The starting design is an 87-residue minibinder that lays its second helix across the DNA-binding domain of a methylated-DNA-[protein]-cysteine S-methyltransferase-type protein from Pezizomycotina, with an acidic loop and its third helix touching on either side.

Target: MPEQSDEAAWWFQAVYSAIQQVPHGKVTSYGHIAKLLGYPKRARQVGVCLKHLPSYDASQPDQYSFHDQNVPWQRIINSKGGISARGDNGLAASRQVQRLRDEGVQVTDARGIEEAHVDLGSYGWFPSRLPNDSDDELSDAEIKSEESA

Starting design: QEEMPSLAEIRRYFRRFFGGDEELFDRFMPELIVFVLMLVDEEEEEEEEDDDADFAESDILLSAKILRKVRKFAQRWMAKRRARQQQ

Here is the predicted structure of the unmutated complex.
């Protein structure tokens, strides 16, 4: 049986893979990603994964399977539509806002970057299942079918 | 019975433990944080939280059981890295 210490490493992979399934031009919440993965209490662990997402290094393009150019981290915001300022004078939030705007997502920031907001009615994505999990269920049904023969 | 150490105190301990090797520390700590939060969530069962991701490391207190698992986690993590370096 795998050790619990291996579960932490698997969590990073699961979170990044789930975020890759968020559609272009849509946003979802940290907690909803955790819920989709079956662990609705793990919003904080989703945040940790995003905080430590590696940067792409063109001199070592295969160094990381998941990085800031192939995981659409900008699509993850809080459940109120807000973008975290993160205490760095808004540098991370400004990058997130720009990436969202580049996707066509409207971000309201007239009162400063600390008040940046996305309308979840227009841009929210909150499915009950990840798209890839529906495919996995069909695969499980195929396996059961073969064994019953 | 005094105070359980916080995750913030554990971060300071491991920063000293790695002796200024910032790259190694920065690879280690994110996995430890996720591991600790998983264990803390298991101990506190039943309550569904809001989906906010924010937390303070000083608020995350480690029981003696969790602290023993942290030591094993660190030992295993370093053993795996040493094995990879012996190519």
């Amino acid at each position: 049986m795998p050790e619990q210490s291996d579960e932490a490493a698997w969590w990073f992979q699961a979170v990044y893979s789930a975020i890759q399934q968020v559609p272009h031009g849509k946003v979802t919440s940290y907690g909803h990603i955790a819920k989709l993965l079956g662990y609705p209490k793990r919003a904080r662990q989703v945040g940790v994964c995003l905080k430590h997402l590696p940067s792409y290094d063109a001199s070592q393009p295969d160094q990381y399977s998941f990085h800031d150019q192939n995981v659409p981290w900008q699509r993850i915001i809080n459940s109120k539509g807000g973008i975290s300022a993160r205490g760095d004078n808004g540098l991370a939030a400004s990058r997130q806002v720009q990436r969202l705007r580049d996707e066509g997502v409207q971000v309201t920031d007239a009162r400063g970057i600390e008040e940046a907001h996305v309308d979840l009615g227009s841009y929210g994505w909150f499915p009950s299942r990840l798209p890839n999990d529906s495919d996995d269920e069909l695969s499980d049904a195929e396996i059961k079918s073969e064994e019953s023969a | 019975q005094e105070e359980m150490p916080s995750l913030a105190e554990i971060r300071r301990y491991f920063r000293r433990f790695f002796g200024g090797d910032e790259e190694l520390f920065d690879r280690f700590m994110p996995e430890l944080i996720v591991f600790v939060l998983m264990l803390v969530d298991e101990e506190e069962e039943e309550e569904e939280e809001d989906d906010d991701a924010d937390f303070a490391e000083s608020d995350i207190l480690l029981s003696a059981k969790i602290l023993r698992k942290v030591r094993k986690f660190a030992q295993r993590w370093m053993a795996k890295r040493r094995a990879r370096q012996q190519q």

Ile33, Val34, Leu37 and Met38 of the binder's second helix cover a surface that runs from target Trp11, Phe12 and Val48 to the basic stretch of Lys41, Arg42 and Arg44. The loop brings binder Phe55 against target Arg44 and Val48, while Arg76 and Lys80 of the third helix pair with target Asp6. All the structures and outcomes here are computed, from an assessment of the predicted interface, and none is measured.

Round one changes binder proline 30 to phenylalanine and aspartate 52 to glutamate, and predicted binding is much weaker. The proline rests against target Phe12 and His52. The phenylalanine also reaches target Val48 and Cys49, but binder Val34, Phe35 and Met38 all lose contacts, as though the ring props the helix away. In the loop, Glu52 gains a hydrogen bond to target Asn78. The starting design remains the template, the design on which the next substitutions are made.

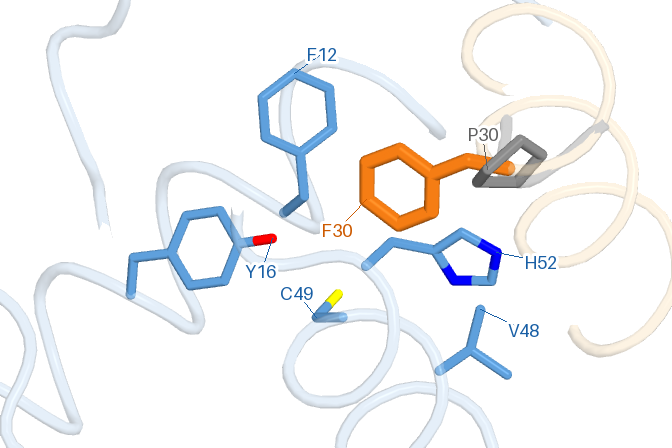
Proline 30 to phenylalanine, with the old side chain gray, the new one orange, and target Phe12, Val48, Cys49 and His52 blue. In every panel, a dashed line is a polar contact in that particular model; the text counts only contacts that most of the models share.

Round two takes aspartate 41 to asparagine and aspartate 54 to phenylalanine. Predicted binding is stronger. Binder Asp41 has a salt bridge to target Arg44 and a hydrogen bond to Gln45; the asparagine instead hydrogen-bonds to target Arg44 and the backbone of Lys41. An amide can donate as well as accept, which may suit this spot. Binder position 54 gives up its salt bridge to target Arg86 and finds no lasting partner. Both substitutions enter the template.

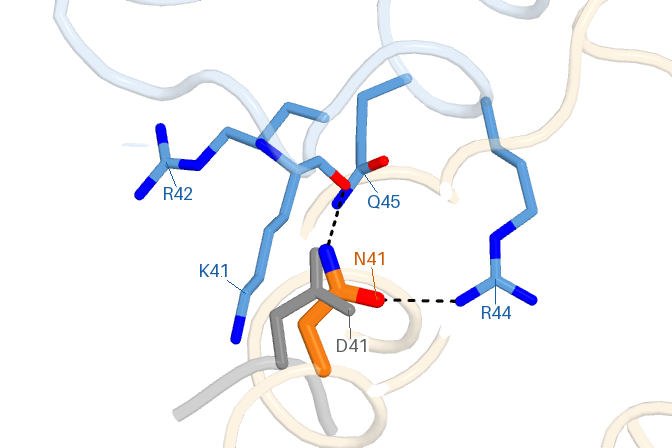
Aspartate 41 to asparagine, beside target Lys41, Arg42, Arg44 and Gln45.

With aspartate 50 to tyrosine and phenylalanine 55 to glutamine, round three makes predicted binding far weaker. Neither new side chain holds on to the target. Binder Asp50 only grazes target Ala43 to begin with, so the likelier cost is the Phe55 ring, which covers target Val48 and the side chain of Arg44.

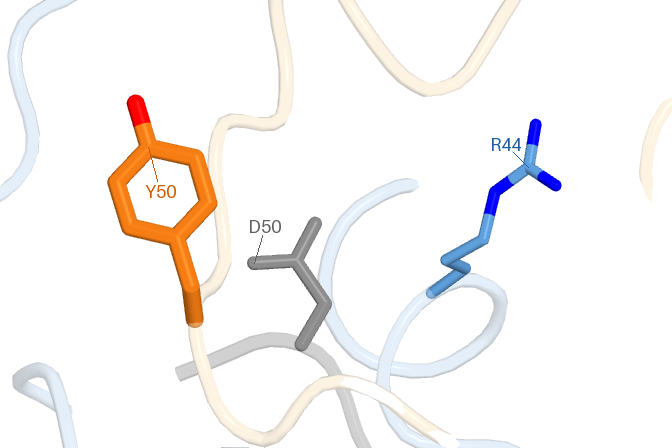
Aspartate 50 to tyrosine, shown with target Arg44.

Round four tries isoleucine 33 to threonine and isoleucine 60 to leucine, leaving predicted binding about the same. Threonine, branched like isoleucine, still sits against target Val48, and either residue at binder position 60 merely brushes target Arg44. The template keeps its isoleucines.

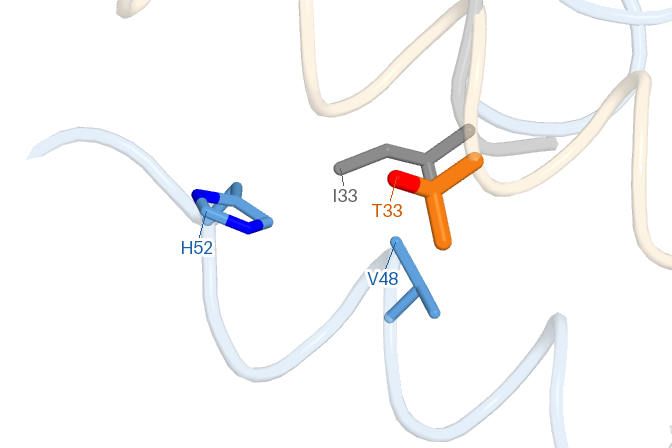
Isoleucine 33 to threonine, near target Val48 and His52.

In round five, asparagine 41 to aspartate comes with glutamate 49 to aspartate, and predicted binding is weaker. Binder Asp41 recovers its salt bridge to target Arg44 and its bond to Gln45, but loses the target Lys41 backbone. Since binder position 49 stays clear of the target either way, the result suggests that the neutral amide serves better than a charge pair here.

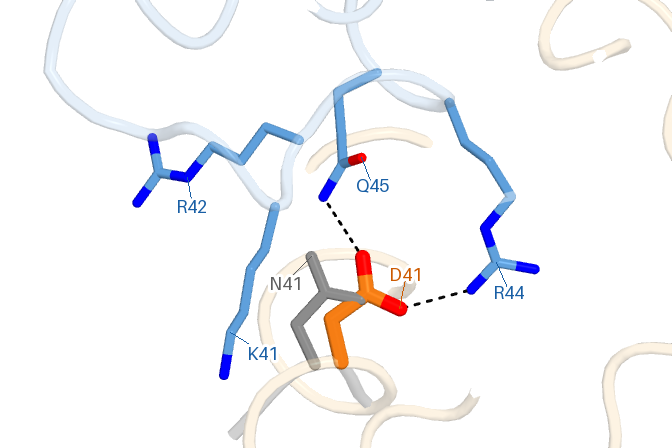
Asparagine 41 to aspartate, with target Lys41, Arg42, Arg44 and Gln45.

Round six changes phenylalanine 35 to leucine and asparagine 41 to histidine. Predicted binding comes out much weaker. The histidine leans on target Lys41 without the asparagine's hydrogen bonds, and the smaller leucine keeps target Gln4 but no longer reaches Ser5. Binder Arg76 also lets go of target Ser5 and Asp6. Either substitution could account for the drop.

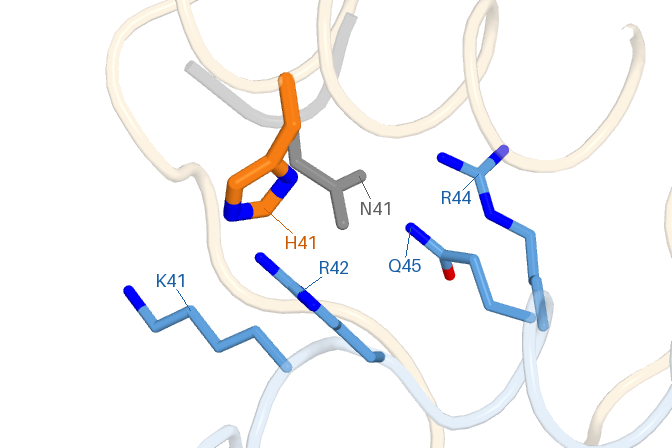
Asparagine 41 to histidine, among target Lys41, Arg42, Arg44 and Gln45.

Round seven combines isoleucine 33 to glutamate, phenylalanine 54 to aspartate and lysine 80 to arginine, and predicted binding is essentially unchanged. The glutamate keeps contact with target Val48 and hydrogen-bonds to His52. The aspartate bonds to target Ser84, and the arginine preserves the salt bridge to target Asp6 while adding a bond to Ser5. These polar gains may only repay the cost of displacing water. None is carried forward.

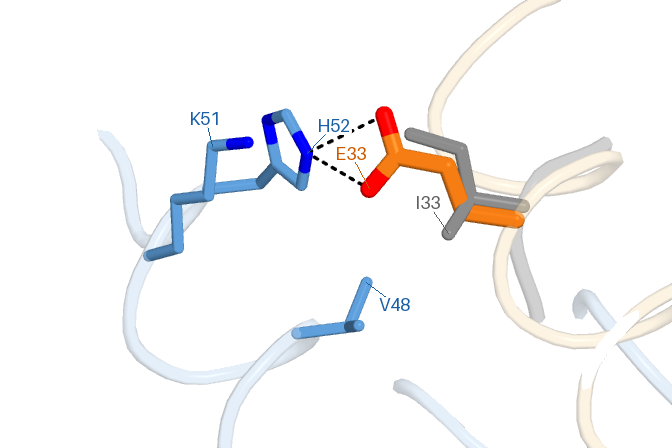
Isoleucine 33 to glutamate, next to target Val48, Lys51 and His52.

Leucine 37 to histidine and phenylalanine 55 to lysine, in round eight, leave predicted binding far weaker. The histidine occupies the leucine's place against target Arg44 and Gln45 and adds a backbone hydrogen bond with the latter, though it brings polar atoms into the middle of the interface. The lysine abandons target Val48 and puts a positive charge beside Arg44, where repulsion probably compounds the loss of the ring.

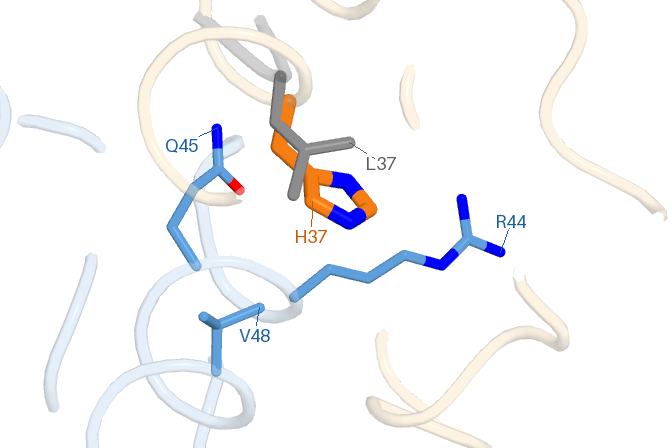
Leucine 37 to histidine, with target Arg44, Gln45 and Val48.

Round nine takes methionine 38 to serine and isoleucine 60 to glutamine. Predicted binding is much weaker. The long, flexible methionine spans target Glu7, Ala8, Trp11 and Arg42, whereas serine offers only a hydrogen bond to target Gln45. The binder shifts its seating, and its Phe55 comes off target Val48. Binder position 60 remains marginal, so the space vacated by methionine is the probable cause.

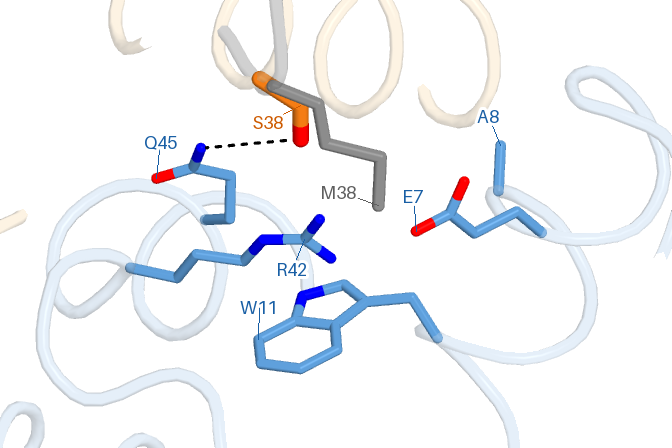
Methionine 38 to serine, amid target Glu7, Ala8, Trp11, Arg42 and Gln45.

In round ten, glutamate 31 to phenylalanine and valine 34 to glutamate give far weaker predicted binding. The phenylalanine extends its position's contact from target Ala9 to Ala8 and Phe12. Binder Val34, however, lies in a largely nonpolar patch of target Ala8, Trp11, Phe12 and Val48. Glutamate there hydrogen-bonds to target Gln45, which is probably poor compensation for burying a charge.

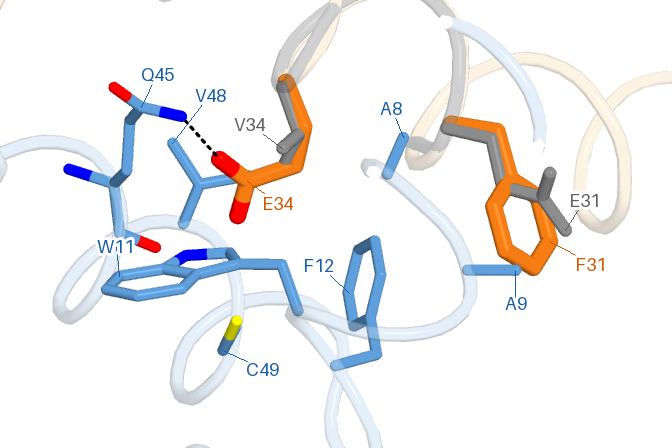
Valine 34 to glutamate and glutamate 31 to phenylalanine, with target Ala8, Ala9, Trp11, Phe12, Gln45 and Val48.

Round eleven changes methionine 38 to glutamine and leucine 39 to serine, and predicted binding is weaker. Glutamine is nearly as long as methionine, yet it retains only target Arg42 and loses Glu7, Ala8 and Trp11. Binder Leu39 has just a glancing contact with target Gln4 to lose. Position 38 thus appears to need nonpolar character as well as reach.

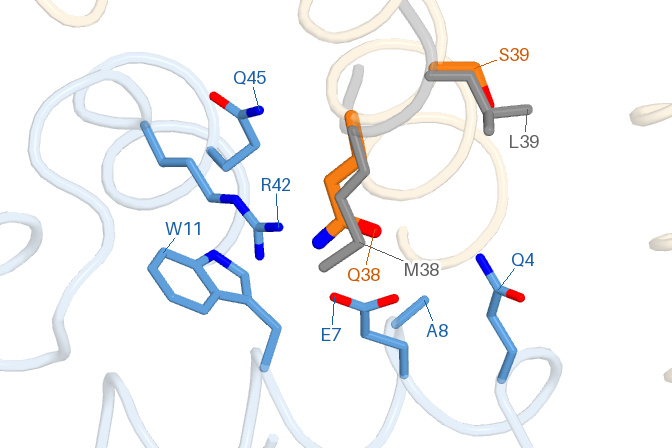
Methionine 38 to glutamine and leucine 39 to serine, near target Gln4, Glu7, Ala8, Trp11 and Arg42.

Round twelve brings leucine 37 to tyrosine and phenylalanine 73 to tyrosine. The result is much weaker predicted binding. Binder Tyr73 meets target Ser5 just as the phenylalanine does. Binder Tyr37 keeps target Arg44 and Gln45 but spreads onto Val48, which binder Phe55 no longer touches, and binder Ala53 leaves target Tyr30. The larger ring seems to crowd the loop out of place.

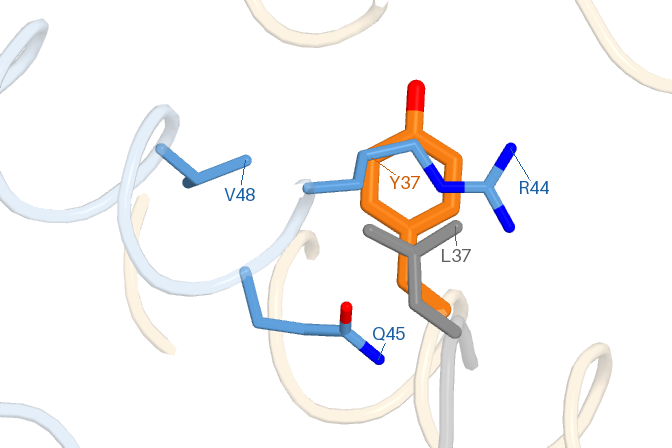
Leucine 37 to tyrosine, beside target Arg44, Gln45 and Val48.

Round thirteen combines glutamate 3 to proline, proline 30 to glycine and aspartate 52 to glutamate, and predicted binding is stronger. The new side chains do little directly: binder Pro3 has no stable contact, Gly30 only skims target Phe12, Val48 and His52, and binder Glu52 slips off target Asn78. Earlier in the second helix, though, Glu23 now hydrogen-bonds to target Tyr64, and binder Asp26 to target His52. Removing the proline ring may let this end settle closer, which would fit the opposite result with phenylalanine in round one. All three substitutions join the template.

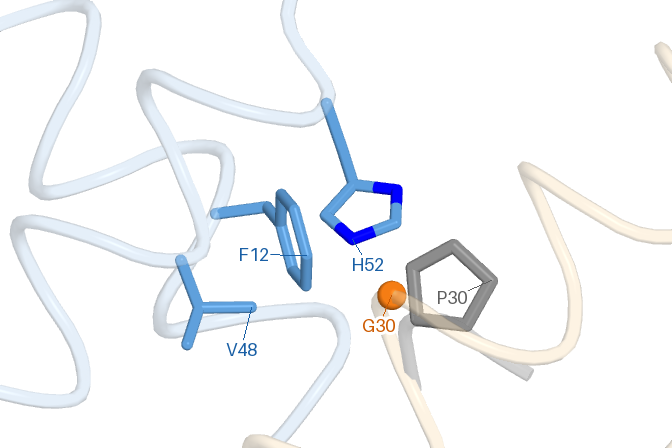
Proline 30 to glycine, with target Phe12, Val48 and His52.

In round fourteen, glutamate 31 to glutamine and phenylalanine 55 to methionine make predicted binding far weaker. The glutamine lies against target Ala9 and Phe12 as the glutamate does. The methionine keeps target Arg44 but misses Val48, suggesting that a flexible nonpolar chain cannot stand in for the broad ring.

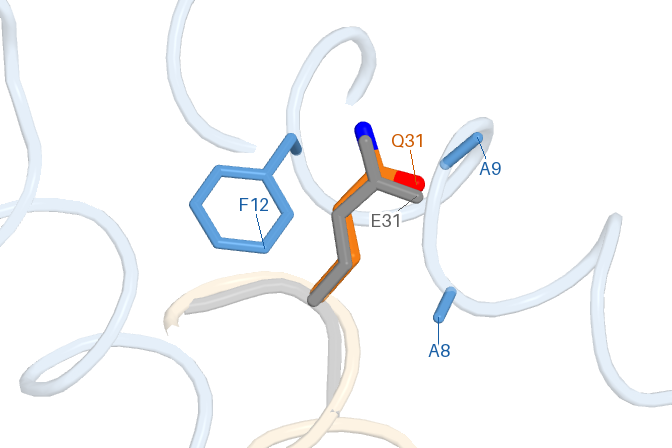
Glutamate 31 to glutamine, alongside target Ala8, Ala9 and Phe12.

Round fifteen changes glutamate 52 to leucine, phenylalanine 55 to leucine and lysine 80 to leucine. Predicted binding is much weaker. Binder Leu52 gains contact with target Ala43 and Arg44, but the leucine at position 55 scarcely reaches target Arg44 and Val48, and the one at position 80 forfeits the salt bridge to target Asp6. Both losses may contribute.

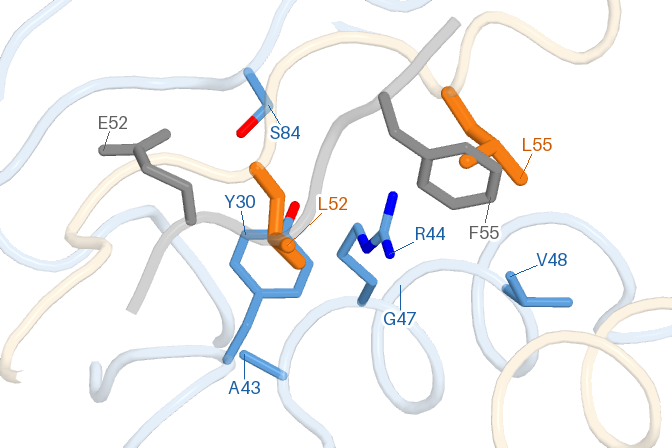
Glutamate 52 to leucine and phenylalanine 55 to leucine, with target Tyr30, Ala43, Arg44 and Val48.

With glutamate 52 to lysine and phenylalanine 55 to methionine in round sixteen, predicted binding is again far weaker. The lysine lies along target Arg44, while the methionine loses target Val48 and hardly meets Arg44. A positive charge may be unwelcome by this basic patch, but the common thread is binder Phe55: every round that replaces it fares much worse, although none replaces it alone.

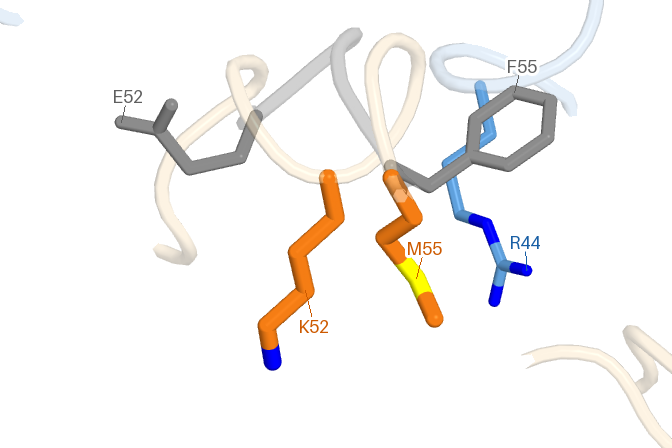
Glutamate 52 to lysine and phenylalanine 55 to methionine near target Arg44, with the old binder overlaid on the new pose.

Round seventeen takes glutamate 52 to aspartate and alanine 53 to glutamate, and predicted binding holds about level. Either acid at binder position 52 only brushes target Ala43 and Arg44, which hints that this position contributes little in round thirteen. Binder Glu53 keeps the alanine's contact with target Tyr30 and adds a hydrogen bond to Ser84, to no evident benefit. The template stays as it is.

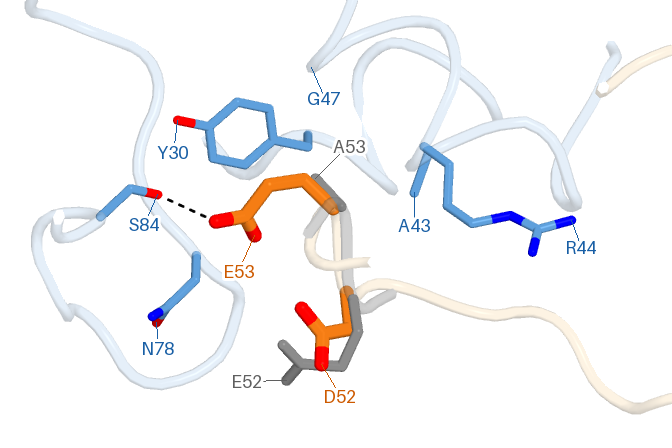
Alanine 53 to glutamate and glutamate 52 to aspartate, with target Tyr30, Ala43, Arg44, Asn78 and Ser84.

The best design overall is the template from round thirteen, carrying Pro3, Gly30, Asn41, Glu52 and Phe54. Its predicted binding is stronger than the starting design's, and its interface is modelled with confidence.

Final design: QEPMPSLAEIRRYFRRFFGGDEELFDRFMGELIVFVLMLVNEEEEEEEEDDEAFFAESDILLSAKILRKVRKFAQRWMAKRRARQQQ

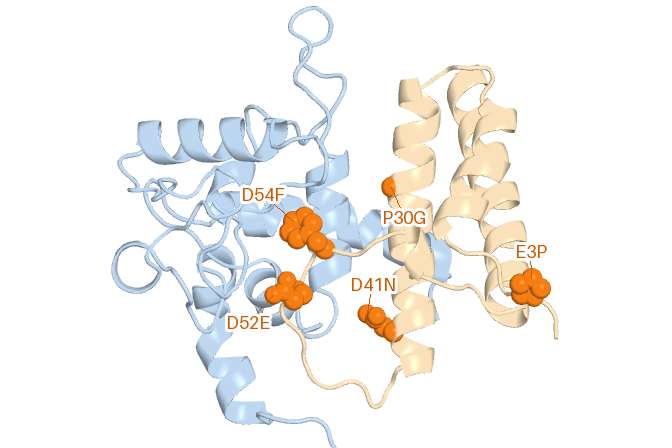
The final complex, with the target pale blue, the binder pale orange, and side chains that differ from the start as orange spheres.

For this target, the predictions favor a closely fitted nonpolar core, though the role of each position is inferred from substitutions made in groups. On the binder, that means a compact Val34 against target Trp11, Phe12 and Val48, an aliphatic Leu37 against target Arg44 and Gln45, a long Met38 reaching target Trp11 and Arg42, and an aromatic Phe55 spanning target Arg44 and Val48.

Around that core, they favor asparagine at binder position 41, bonding to target Arg44 and the Lys41 backbone, and glycine at binder position 30, with the nearby helix bonding to target His52 and Tyr64. Binder Phe35 and the salt bridges from Arg76 and Lys80 to target Asp6 look worth keeping, while binder positions 33, 53 and 54 appear tolerant. The changes to avoid are bulky rings at binder positions 30 and 37, charged or polar side chains at 34 and 38, and loss of the ring at 55. In these models, added hydrogen bonds do not make up for a disturbed core.